Student: The target is 30S ribosomal protein S6 from Anthocerotibacteraceae.

Target sequence: MNLQVLMRRYEAMYILRPTLTEEELEQSVNLFEQTLRSQGVEDLATERRGKRRLAYEIQKNKEGIYIQMTYSATGPINAELERMLRLNESVLRHSIFREGDE

Starting nanobody: QVQLQESGGGSVQAGGSLKLSCAASGRTFSLLTVGWFRQAPGQDREFVATISKGGRTNYADSVKGRFTISRDNAKNTGYLQMNSLKPEDTAVYYCAARRGFASRDPDFYDYWGQGTQVTVSS

Tutor: All the structures and binding effects we discuss are computed predictions, not measurements.

Student: Numbering each chain sequentially, what does A102S do in the binder's CDR3?

Tutor: The starting design has no reliable pose, so A102 has no contacts to report. The mutant ranks better and becomes the parent. Serine only grazes the target's F97 and D101, which hardly explains the gain.

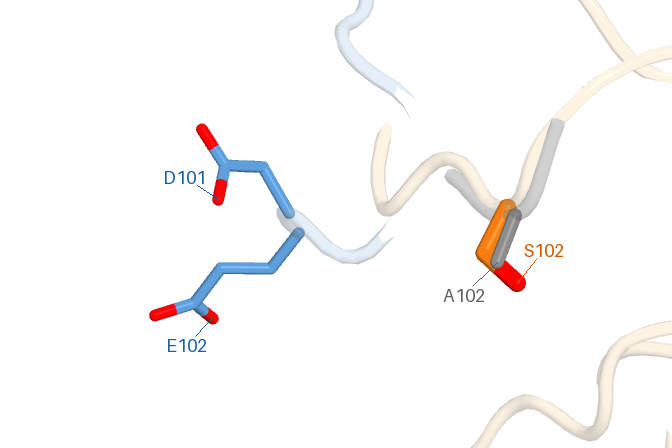
A102S beside target D101 and E102, with the old side chain gray, the new one orange and target residues blue. Here and below, any dashes link polar atoms that lie close in one sampled model; the text goes by what most predictions agree on, which may be fewer bonds.

Student: What about N58L in CDR2 with R98S in CDR3?

Tutor: Binder N58 rests against target E102, and binder R98 forms a salt bridge with target E11, despite the like charge of target R49 nearby. This mutant ranks far worse, with no dependable pose. Losing the salt bridge is a plausible cause, though N58L may contribute.

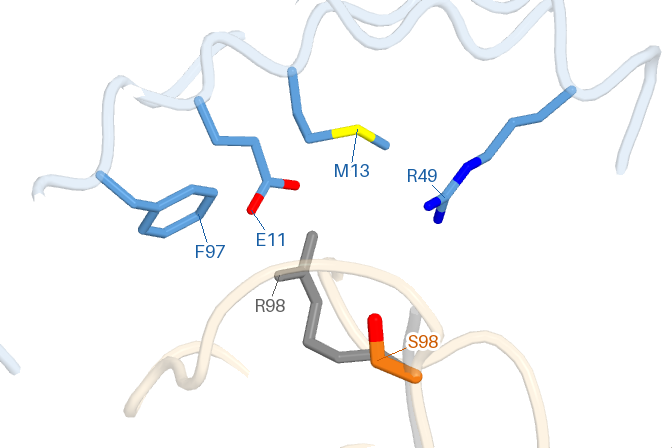
R98S laid onto the parent's pose, with target E11, M13, R49 and F97.

Student: And R104N with D107W, both in CDR3?

Tutor: Binder R104 brushes target E102. Binder D107 lies against target R93 in a salt bridge, and its backbone hydrogen-bonds to target Y66. The ranking is about the same, so the parent stays. N104 has no lasting contact, while tryptophan keeps the backbone bond and fills a largely hydrophobic pocket formed by target I15, L54, A55, Y56, I58 and R93. The extra packing may only offset what the two edits give up.

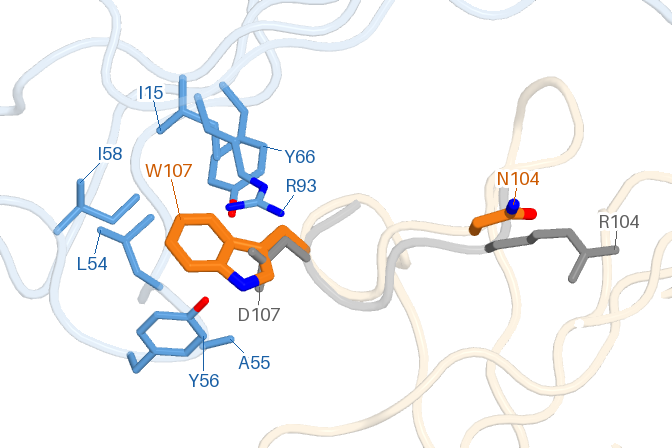
D107W and R104N, with target I15, Y56, I58, Y66 and R93.

Student: Suppose we combine R98L and F108M?

Tutor: Binder R98 pairs with target E11, and binder F108, also in CDR3, sits on target M13, I15, Y66, S95 and F97. The mutant ranks worse, and its pose is uncertain. Leucine cannot form the salt bridge, and methionine may cover that surface less well than a flat ring. Either could be responsible.

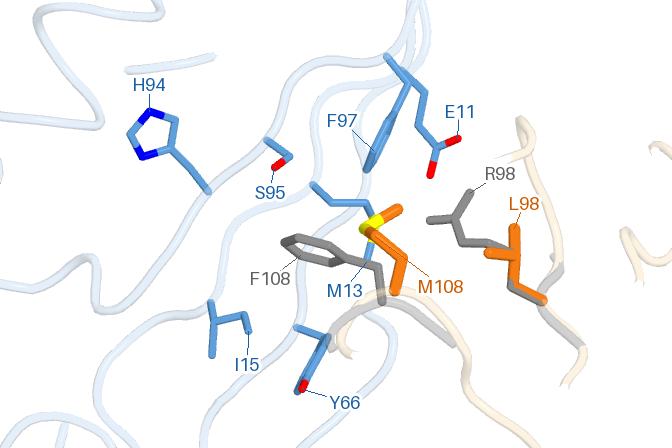
F108M and R98L laid onto the parent's pose, with target E11, M13, I15, Y66 and F97.

Student: How does R99L with D107N fare?

Tutor: In CDR3, R99 makes a salt bridge with target E47 and backbone hydrogen bonds to target R49 and Q68, while D107 pairs with target R93. The mutant ranks about level with the parent, which stays. Leucine merely skims R49. Asparagine touches target I15 and hydrogen-bonds to Y56 and the A55 backbone. Binder D105 and P106 also reach target Y56, though binder F108 leaves target F97. The gains may balance the losses.

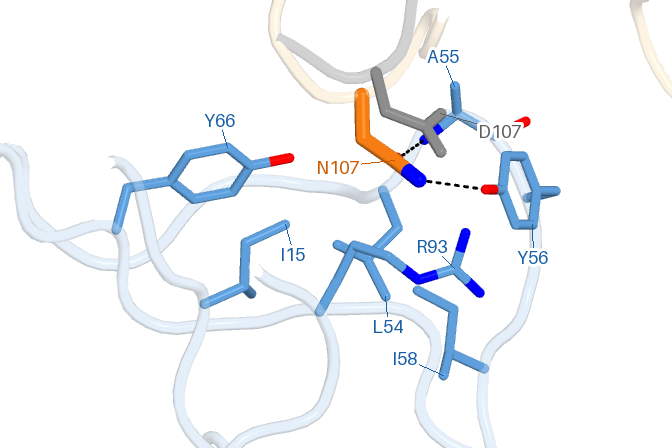
D107N, with target I15, A55, Y56, Y66 and R93.

Student: What happens with P106L and D107F?

Tutor: Binder P106, in CDR3, has no steady contact, and D107 has its salt bridge to target R93. This mutant ranks far better and is the new parent. Leucine leans on target Y56, and phenylalanine fills the pocket that tryptophan reached, keeping the backbone bond to target Y66. Binder D105 now nestles against R93 as well. Burying nonpolar surface probably helps, but since the tryptophan mutant gained nothing overall, ring size or the accompanying edit may matter too.

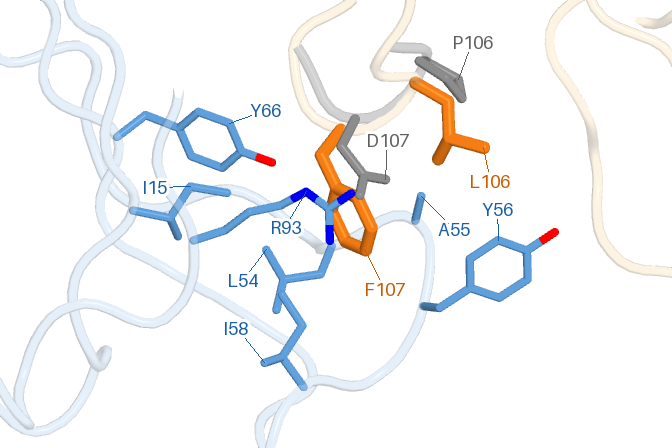
D107F and P106L, with target I15, L54, A55, Y56, I58, Y66 and R93.

Student: What of S102T with D105A in the same loop?

Tutor: Binder S102 lightly touches target F97 and D101, and binder D105 forms a salt bridge with target R93. The result ranks far worse, and no trustworthy pose remains. Alanine leaves R93 without its acidic partner, a likely cost, although threonine's branching could also disturb the loop.

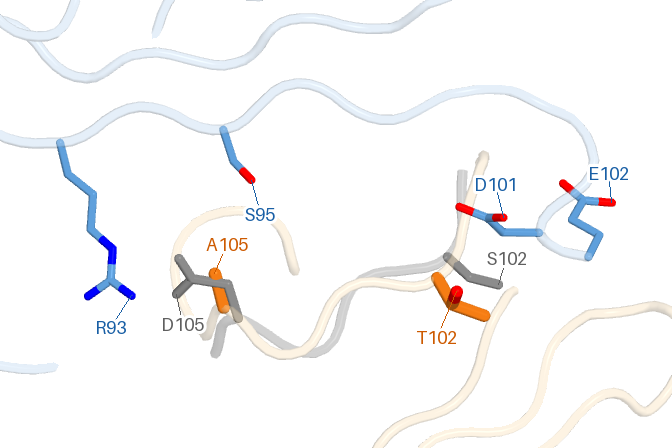
D105A and S102T, with target R93, S95, D101 and E102.

Student: And T57A in CDR2 with F107D?

Tutor: Binder T57 makes no consistent contact, whereas F107 occupies the pocket. The pair ranks far worse. A57 stays clear of the target too. Aspartate regains the salt bridge to target R93 and hydrogen-bonds to the target's A55 backbone, but the ring's packing is gone. Since L106 is still present, the ring seems important to the earlier gain.

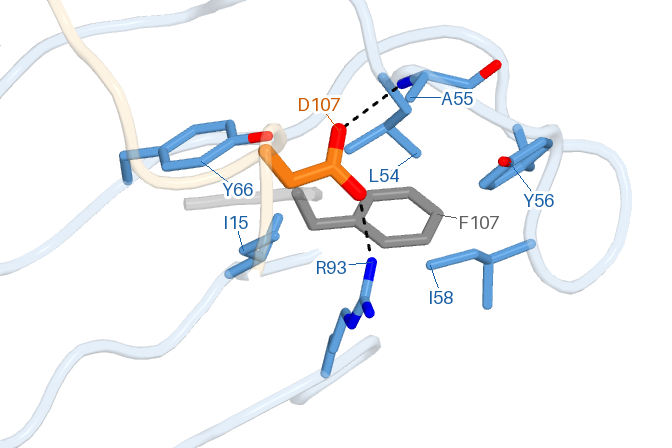
F107D, with target I15, L54, A55, Y56, I58 and R93.

Student: How about L31E in CDR1 with S103A in CDR3?

Tutor: Binder L31 has no regular contact, and S103 lies against target F97. The mutant ranks better, so both edits carry forward. E31 remains off the interface, and alanine still meets F97. A methyl group may suit that ring better than a hydroxyl, but the contacts don't show which edit helps.

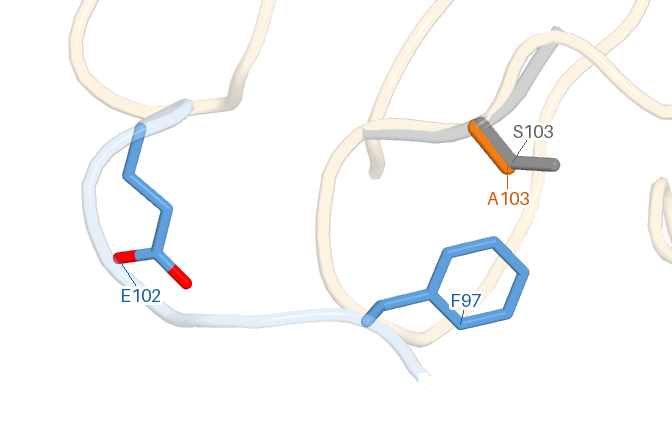
S103A, with target F97 and E102.

Student: What if S52D in CDR2 accompanies D105S?

Tutor: Binder S52 touches target E102, and D105 pairs with target R93. That combination ranks far worse. D52 only brushes target G100, and S105 loses its hold on the target. A new salt bridge from binder R104 to target E102 doesn't make up for it. Both mutants lacking D105 suffer, suggesting that its charge matters, though an acid at 52 may also sit poorly near the target's acidic tail.

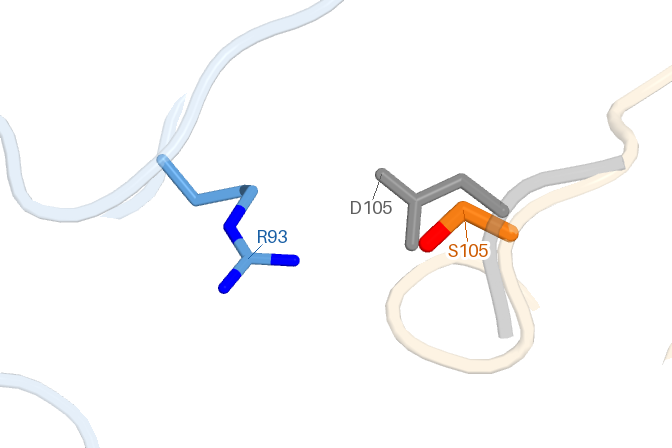
D105S, with target R93.

Student: And S102P together with F107D?

Tutor: In this parent, binder S102 hydrogen-bonds to the backbone of target D101, and F107 sits in the pocket. Here the mutant ranks far worse. Proline gives up that bond and just grazes target F97. Aspartate reaches target A55 and R93 but leaves most of the pocket empty, and binder L106 comes away from target Y56. The missing ring is again the likely problem, possibly compounded by proline.

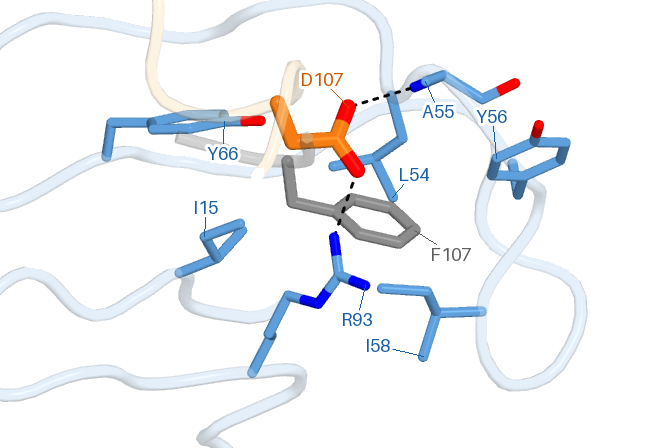
F107D, with target A55, Y56, I58, Y66 and R93.

Student: What do T57P and N58G do in CDR2?

Tutor: Neither binder residue has a steady contact in this parent. The mutant ranks better and takes over as parent. P57 and G58 only skim target E102, but binder R56 gains a salt bridge to it, and binder R104 hydrogen-bonds to its backbone. Proline and glycine may reshape the loop so that the arginines meet the acidic tail.

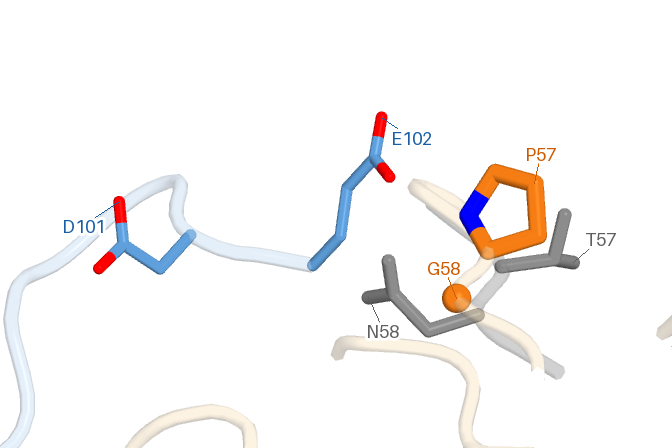
N58G and T57P, with target D101 and E102.

Student: How does E31L with F107D compare?

Tutor: Binder E31 is off the interface, while F107 fills the pocket. The mutant ranks far worse. L31 finds no contact, and aspartate again trades packing for polar bonds to target A55 and R93. A large drop follows F107D whichever edit accompanies it, which strongly suggests that the ring matters.

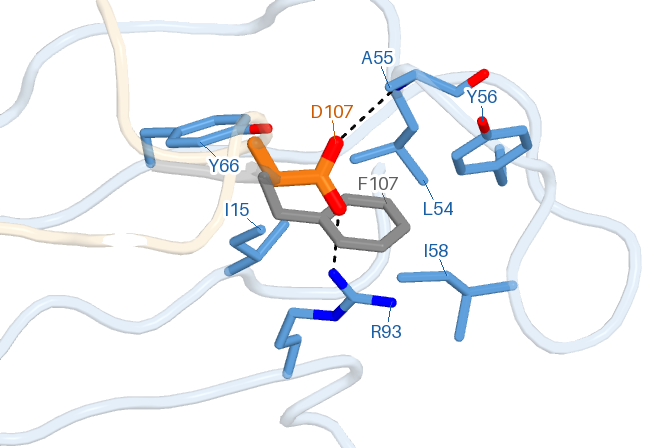
F107D, with target I15, L54, A55, Y56, I58, Y66 and R93.

Student: And F107L with Y109P, also in CDR3?

Tutor: Alongside F107 in its pocket, binder Y109 makes only glancing contact with target R52. This one ranks far worse, and the pose becomes unreliable. Leucine may be too small, or proline may distort the backbone next to binder F108, so we cannot tell whether leucine alone would serve.

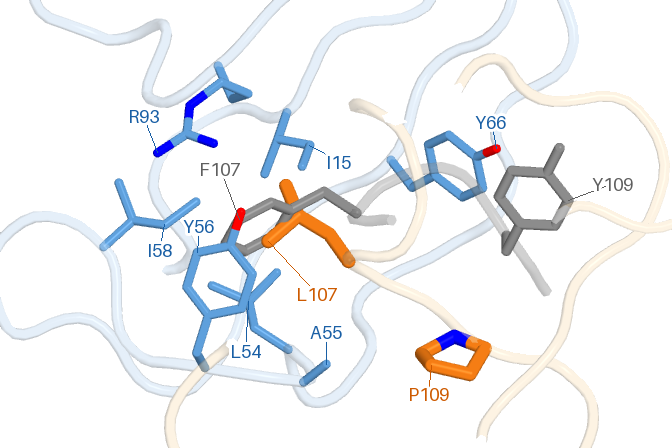
F107L and Y109P, with target I15, Y56, I58, Y66 and R93.

Student: What comes of R104K with L106R?

Tutor: Binder R104 hydrogen-bonds to the backbone of target E102, and L106 rests on target Y56. The mutant ranks worse. Lysine scarcely reaches E102, and binder R56 loses its packing there. R106 does lie against target A55 and Y56. A looser hold on the tail, or a charge on that nonpolar patch, could explain the drop.

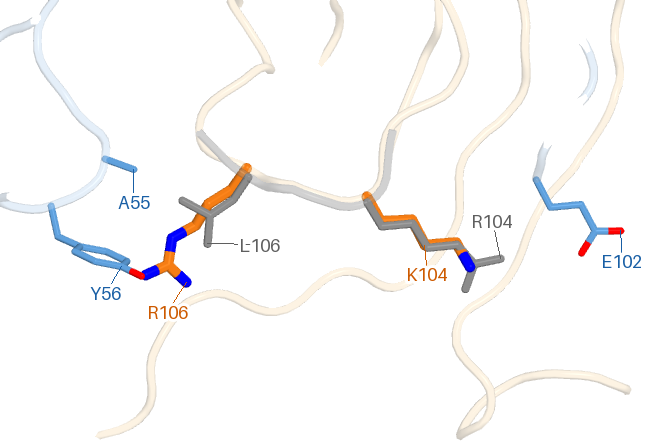
L106R and R104K, with target A55, Y56 and E102.

Student: What about P57K and G58Q?

Tutor: Binder P57 and G58 just brush target E102. Replacing them ranks worse. Neither new residue holds a contact, binder R56 loses its bonds to target G100 and E102, and binder R104 loses its bond to E102. This supports the idea that the proline and glycine pair positions other residues.

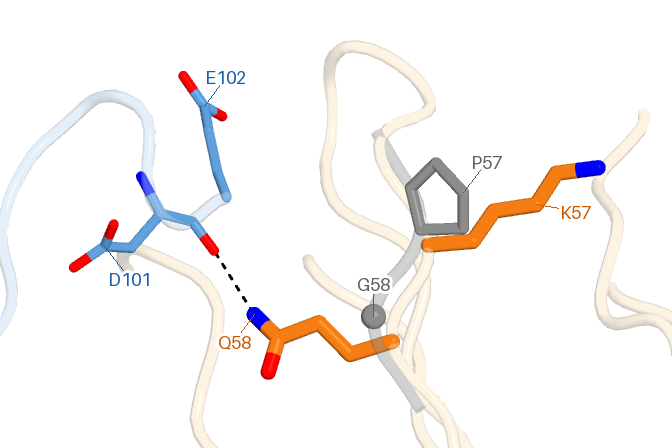
G58Q and P57K, with target D101 and E102.

Student: And R56T in CDR2 with F101E in CDR3?

Tutor: Binder R56 hydrogen-bonds to the target's G100 backbone and pairs with its E102. Binder F101 lies across target R9, Y10, E11, F97, R98 and E99, with a backbone bond to E11. The mutant ranks far worse. Threonine retains only a faint touch on G100. Glutamate keeps the backbone bond but loses much of the packing and brings a negative charge near target E99. Both edits probably cost something.

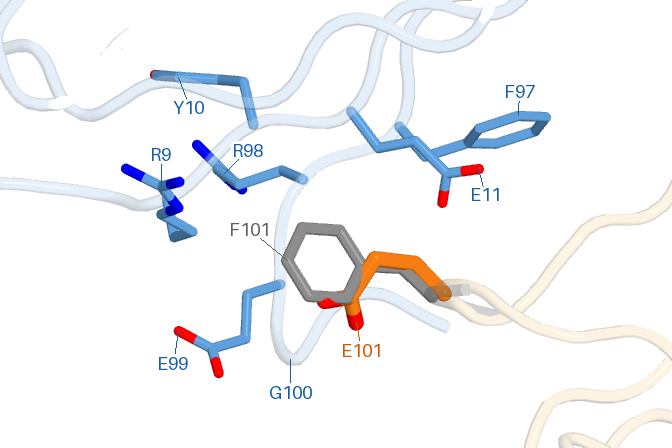
F101E, with target R9, Y10, E11, F97, R98, E99 and G100.

Student: Which design is best overall?

Tutor: The parent carrying L31E, T57P, N58G, A102S, S103A, P106L and D107F. It ranks far better than the start, and its interface is predicted with confidence.

Final nanobody: QVQLQESGGGSVQAGGSLKLSCAASGRTFSELTVGWFRQAPGQDREFVATISKGGRPGYADSVKGRFTISRDNAKNTGYLQMNSLKPEDTAVYYCAARRGFSARDLFFYDYWGQGTQVTVSS

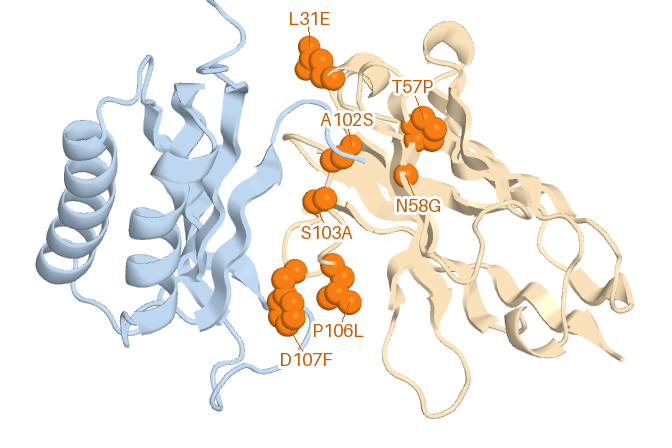
The final complex, with the target pale blue, the binder pale orange and side chains that differ from the start as orange spheres.

Student: So what does this target want from a binder?

Tutor: The predictions favor a CDR3 that lays aromatic rings on the target. The evidence is strongest for binder F107, in the pocket around target I15 and L54 through I58, with L106 beside it on target Y56. Binder F108 and F101 cover the strands around target M13, F97 and E11, and a small A103 fits against F97.

Around those rings, the predictions favor complementary charges: binder D105 for target R93, binder R98 for target E11, and binder R56 and R104 for the acidic tail, apparently helped by P57 and G58. Binder R99 pairs with target E47, though it looks more replaceable. Binder D110 pairs with target R49 and R52 but is untested.

Most edits come in pairs, so individual roles remain inferences. Still, the predictions argue against aspartate at binder position 107, an acid at 101, removing the charges at 98 or 105, and replacing the proline and glycine in CDR2 with long side chains.